Antibody Fv variants against methylglyoxal synthase

Target, methylglyoxal synthase from the Terrabacteria group: MKIALVAHEVKAAELIDFVVAYRELFERHELYATGTTATMLTDVTRLSINRMRPGDQQIGAMVAQNDVDLLIFFRDPLASLGHQADITALLRLCDVQSIPVATNMATAEILVRSLDLGYFDWRYAVQTKDLRTETELRASGME

Starting Fv: VH: QVQLVQSGAEVKKPGASVKVSCKAFGYDFTGGTIHWVRQAPGQGLEWVGWIIIFTDKTNYAQKFQGRVTMTRDTSISTAYMELSRLRSDDTAVYYCARRGAGGTGLAIWGQGTMVTVSS VL: DIQMTQSPSSVSASVGDRVTIACRASESIKKYLNWYQQRPGKAPQLLIYAASNLQSGVPSRFSGSGSGTDFTLTINSLQPEDFATYYCQQDQYPPFTFGGGTKLEIK

The site is mostly helical. It includes E9, A12, A13, I16 and D17, the charged group R23, E24 and E27, and a stretch from T36 to T45 that leads into loop residues R46 and L47. Binder residues carry H: or L: for the heavy or light chain, numbered sequentially along each, and target residues have no prefix. All structures and outcomes here are computed, and none is measured. Each mutant is compared with the parent sequence, the best design so far, and its replacements carry forward only where stated.

The first replacement is L:D91->Y, in CDR-L3. The aspartate lies against R46, forming a salt bridge and a backbone hydrogen bond with it. This mutant is predicted to bind far worse than the parent sequence. No reliable pose emerges, but a likely cause is that a bulky, neutral ring cannot supply the negative charge that pairs with R46.

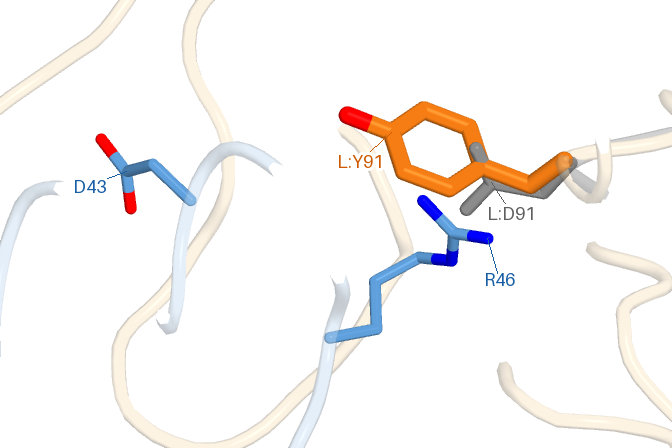
L:D91->Y laid onto the parent pose near D43 and R46, with the old side chain gray, the new one orange and target residues blue, as in all close-ups. Only one of the repeated predictions is pictured each time, with dashes for its possible hydrogen bonds; the description keeps to bonds found in a majority of the models.

H:R99->L replaces a CDR-H3 arginine that rests against D43 and R46 and hydrogen bonds to the D43 backbone, while holding its positive charge close to that of R46. As modeled, it severely impairs binding. Its placement on the target is uncertain. Removing the repulsion is evidently not enough, perhaps because a short, branched leucine cannot reproduce the packing of arginine's flat end.

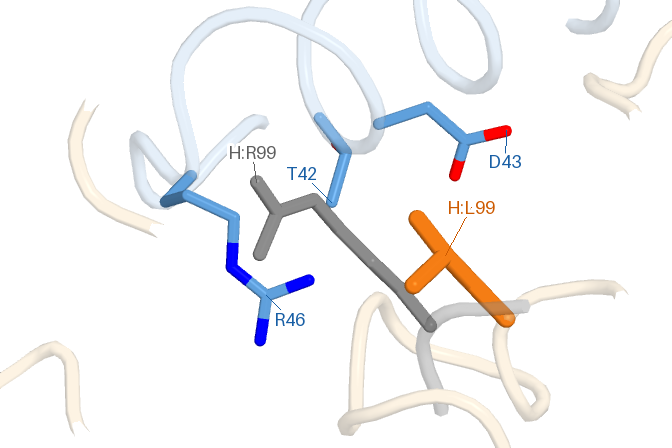
H:R99->L beside T42, D43 and R46.

H:G31->M + H:K57->Y changes a CDR-H1 glycine that shares a backbone hydrogen bond with M40 and a CDR-H2 lysine that forms a salt bridge with D17. Predicted recognition of the target is much poorer than in the parent sequence. There is no dependable pose to inspect. Crowding at H:31 or loss of the charge pair could be responsible, and this mutant does not separate them.

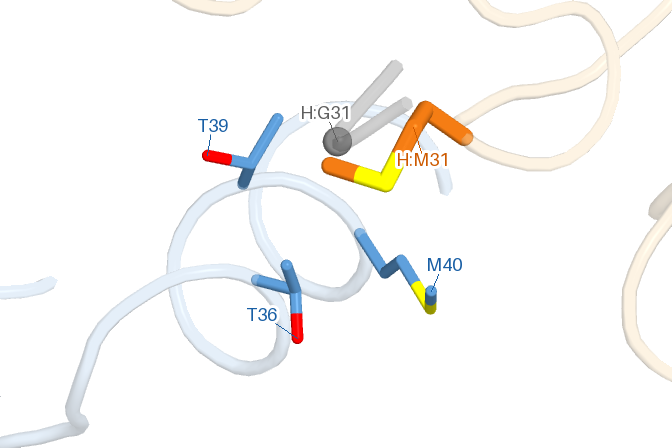
H:G31->M beside T36, T39 and M40.

H:G31->P alters only the glycine that bonds to the M40 backbone. The change increases predicted affinity and enters the parent sequence. Proline sits against T39 and M40, and the hydrogen bond is no longer seen. Its compact ring probably adds nonpolar contact with the helix and may also stiffen the loop.

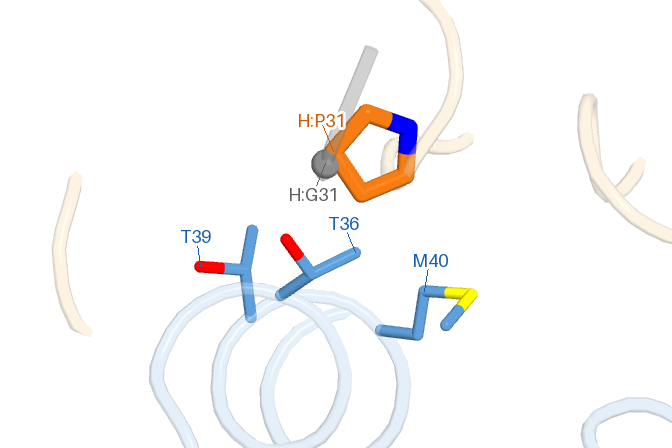
H:G31->P beside T36, T39 and M40.

L:Y32->F removes the hydroxyl from a CDR-L1 tyrosine that hydrogen bonds to R23 and E27 and touches both, along with R46. The mutant is predicted to underperform the parent sequence. Phenylalanine keeps only the R46 contact, suggesting that the hydroxyl, which can both donate and accept hydrogen bonds, ties the ring to the charged helix.

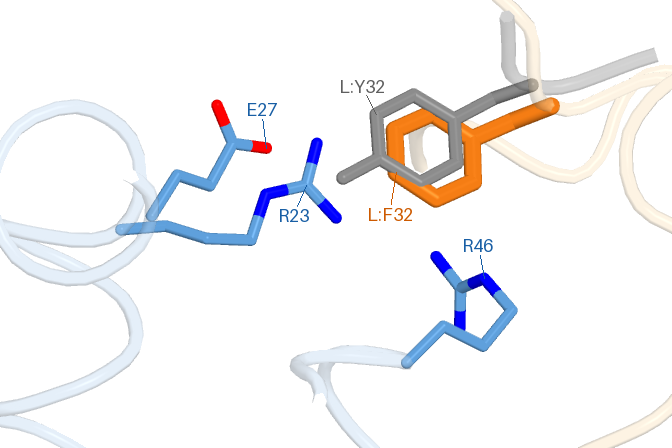
L:Y32->F with R23, E27 and R46.

H:W50->V + L:Q92->D replaces a CDR-H2 tryptophan lying against V44 and a CDR-L3 glutamine whose backbone bonds to R23 and R46. The mutant is expected to bind about as well as the parent sequence, which stays unchanged. Valine makes no consistent target contact. Aspartate keeps the backbone bonds and adds a salt bridge to R23, while L:K30 now sits near the like charge of R23. The gains and losses may cancel.

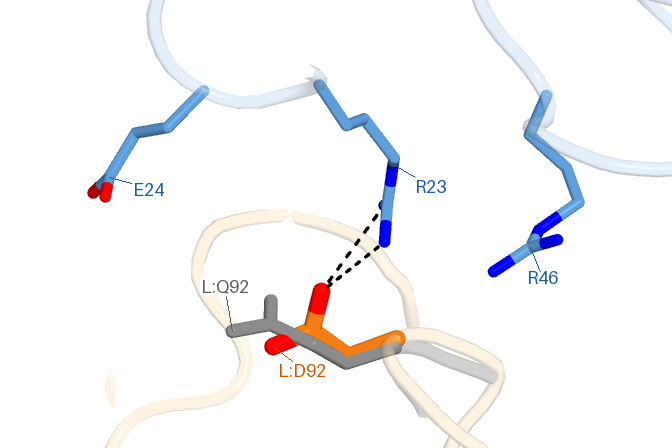
L:Q92->D with R23, E24 and R46.

H:R99->F returns to the arginine that contacts D43 and R46. In the model it enhances binding, and it is carried forward. Phenylalanine gives up the hydrogen bond to D43 but still lies against both residues. R46 gains a backbone bond from H:T104 and loses those from L:D91 and L:Q92, while L:K30 picks up contact with E27 and L:Y93 with R23. Given the leucine result, the likely advantage is a flat group that preserves packing without repelling R46.

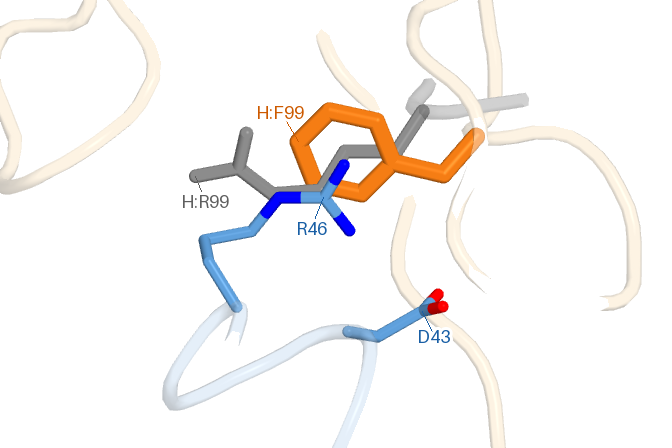
H:R99->F beside D43 and R46.

H:P31->I replaces the proline, which now touches T36, T39 and M40. Computed recognition is far poorer than in the parent sequence. Isoleucine touches the same residues, so the contacts do not explain the drop. Proline's compact shape or its restraint on the backbone may be what matters.

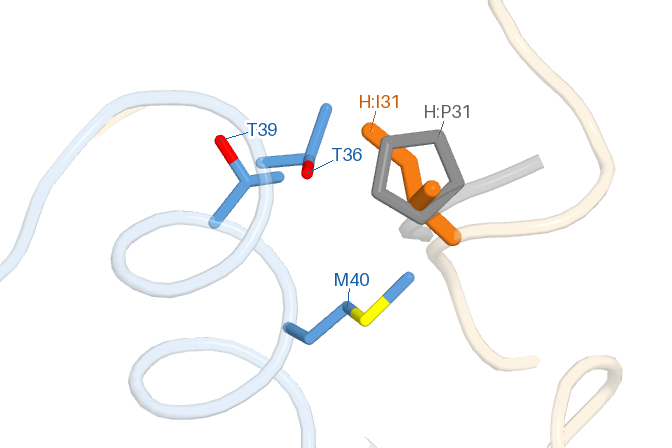
H:P31->I beside T36, T39 and M40.

H:F54->L + L:Q92->Y changes a CDR-H2 ring that spans E9, A12 and M40, and a glutamine that now only grazes R23, T45 and R46. Together they decrease predicted affinity. Leucine reaches only M40. Tyrosine contacts R23, bonds to it through the backbone and hydrogen bonds to E24. Nearby, L:D91 gains packing against R46 and L:Y32 loses its bond to R23. Reduced coverage at H:54 may outweigh the new contacts, though neither replacement is tested alone.

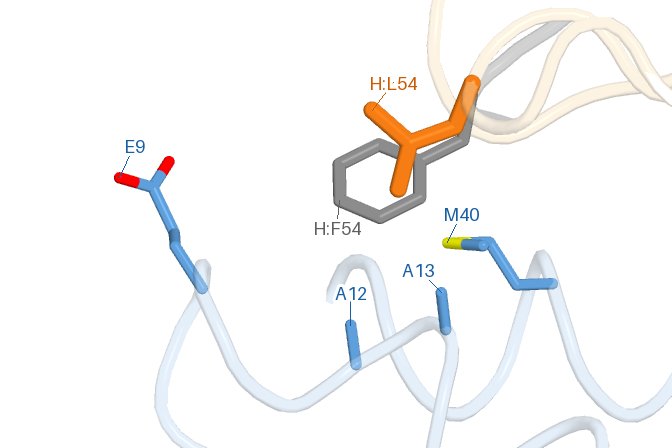
H:F54->L with E9, A12, A13 and M40.

H:T55->I + L:K30->I replaces a CDR-H2 threonine touching A13 and a CDR-L1 lysine that forms salt bridges with E24 and E27. The mutant falls far behind the parent sequence in predicted binding. H:I55 still touches A13, but L:I30 merely brushes E27. Also lost are the contact of H:P31 with M40 and the hydrogen bonds from L:Y32 to R23 and L:Y93 to E24. Removing the positive charge opposite the glutamates is the likelier cause, but H:I55 may contribute.

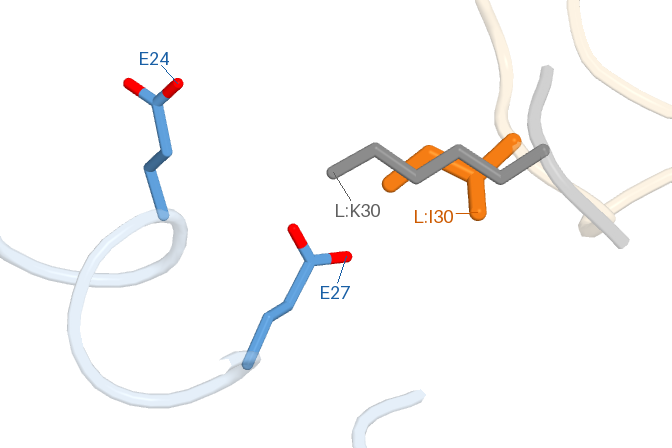
L:K30->I facing E24 and E27.

H:T33->K changes a CDR-H1 threonine that sits against D43 and hydrogen bonds to it through both backbone and side chain. This mutant is predicted to bind much worse. It cannot be placed with confidence. Although lysine complements the charge of D43, it is probably too long for a position where threonine bonds at close range.

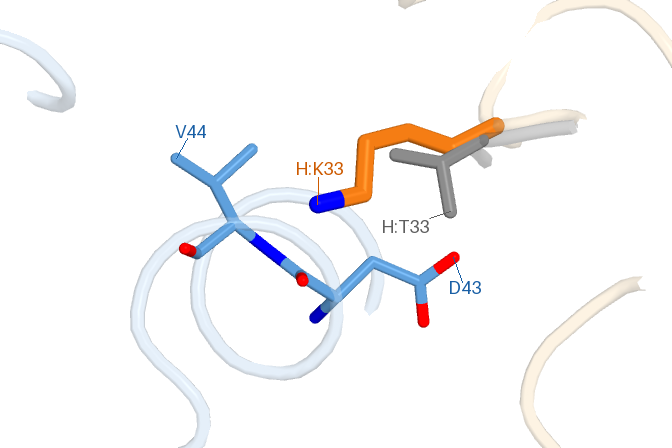
H:T33->K laid onto the parent pose near D43 and V44.

H:P31->L puts leucine in place of the proline resting on T36, T39 and M40. It appears to impair modeled binding severely. No trustworthy pose results. Together with the isoleucine mutant, this suggests that nonpolar bulk cannot substitute for proline's ring.

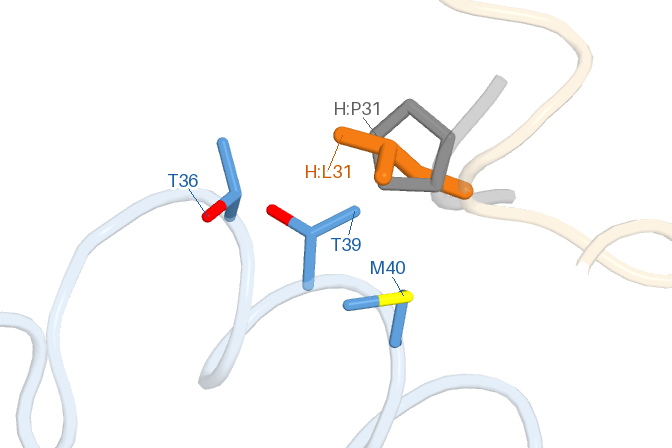
H:P31->L beside T36, T39 and M40.

H:G103->S adds a side chain to a CDR-H3 glycine in faint contact with T42 and R46. Predicted recognition is much poorer than in the parent sequence. Serine gains a hydrogen bond to the L47 backbone, which does not account for the result. The loop may need a conformation or a close approach that glycine allows.

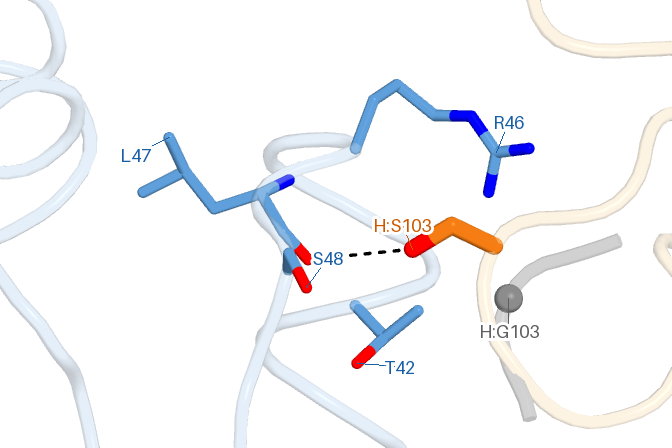
H:G103->S with T42, R46, L47 and S48.

H:T33->Y places an aromatic ring where threonine bonds to D43. The change sharply decreases computed affinity. The binding arrangement is uncertain, as with lysine. Since two chemically different large residues fare alike, limited room or loss of threonine's well-placed hydroxyl is a plausible cause.

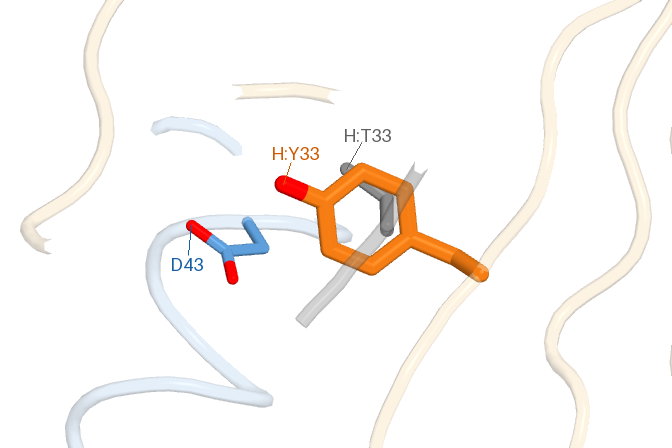
H:T33->Y beside D43.

L:Y93->F removes the hydroxyl from a CDR-L3 tyrosine that lies against R23 and hydrogen bonds to R23 and E24. The mutant roughly matches the parent sequence in predicted binding and is not kept. The ring stays against R23 without those bonds. This hydroxyl seems to matter less than that of L:Y32, perhaps because water readily takes its place.

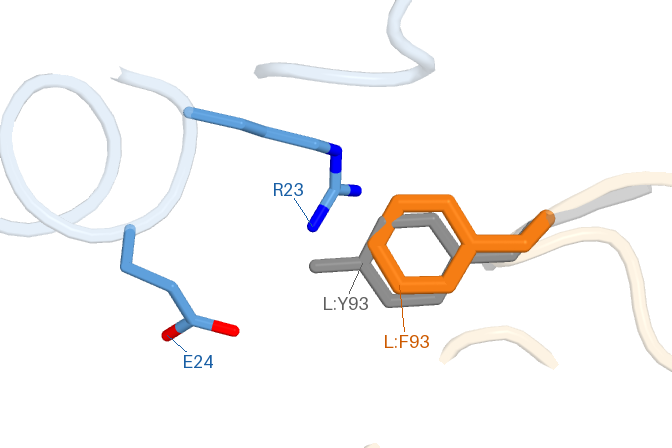
L:Y93->F with R23 and E24.

H:G32->H + H:I52->L changes a CDR-H1 glycine that scarcely reaches D43 and a CDR-H2 isoleucine resting on V44. The mutant is predicted to bind better, and both replacements are kept. Histidine contacts T39, and leucine reaches M40 as well as V44. L:D91 gains packing against R46, while H:P31 loses contact with M40. Fuller coverage of the helix probably helps, although the share due to each replacement is unknown.

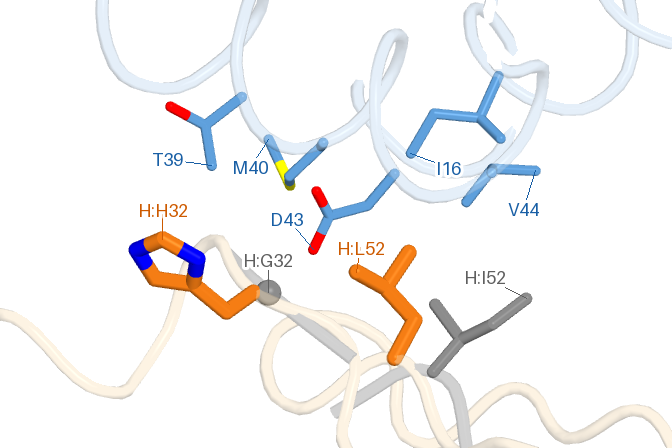
H:G32->H + H:I52->L with I16, T39, M40, D43 and V44.

The best design of the series carries H:G31->P + H:G32->H + H:I52->L + H:R99->F. It is predicted to bind far better than the starting Fv, with a confidently modeled interface.

Final Fv: VH: QVQLVQSGAEVKKPGASVKVSCKAFGYDFTPHTIHWVRQAPGQGLEWVGWILIFTDKTNYAQKFQGRVTMTRDTSISTAYMELSRLRSDDTAVYYCARFGAGGTGLAIWGQGTMVTVSS VL: DIQMTQSPSSVSASVGDRVTIACRASESIKKYLNWYQQRPGKAPQLLIYAASNLQSGVPSRFSGSGSGTDFTLTINSLQPEDFATYYCQQDQYPPFTFGGGTKLEIK

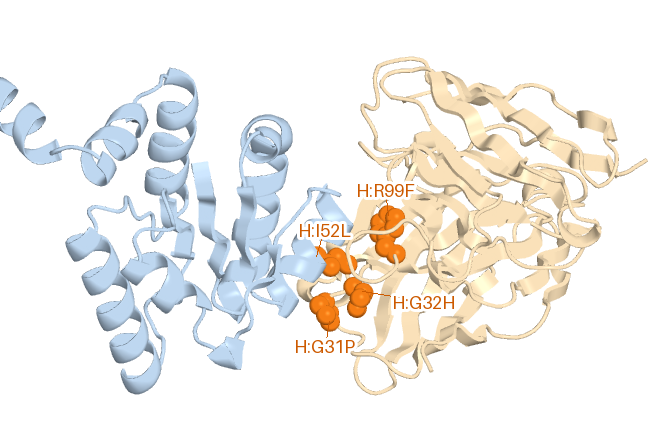
The whole final complex, with the target pale blue, the binder pale orange and side chains that differ from the start as orange spheres.

The predictions favor a binder that fits closely around D43 and R46. That means a small hydrogen-bonding threonine at H:33, an acidic residue at L:91 to pair with R46, a flat, uncharged ring at H:99 and glycine at H:103. Along T36, T39, M40 and V44, they favor proline at H:31 and the combination of histidine at H:32 with leucine at H:52. At the charged patch, they favor tyrosine at L:32, with its hydroxyl serving R23 and E27.

Evidence from paired replacements, which is less certain, supports phenylalanine at H:54 across E9, A12 and M40, lysine at L:30 opposite E24 and E27, and lysine at H:57 opposite D17. The L:93 hydroxyl appears dispensable, and H:50 and L:92 tolerate the valine and aspartate tried together.

The predictions argue against large side chains at H:33, branched aliphatic residues at H:31, leucine at H:99, even a small side chain at H:103, and removal of charges that pair with the target. An added hydrogen bond or an unchanged set of contacts does not by itself preserve predicted affinity.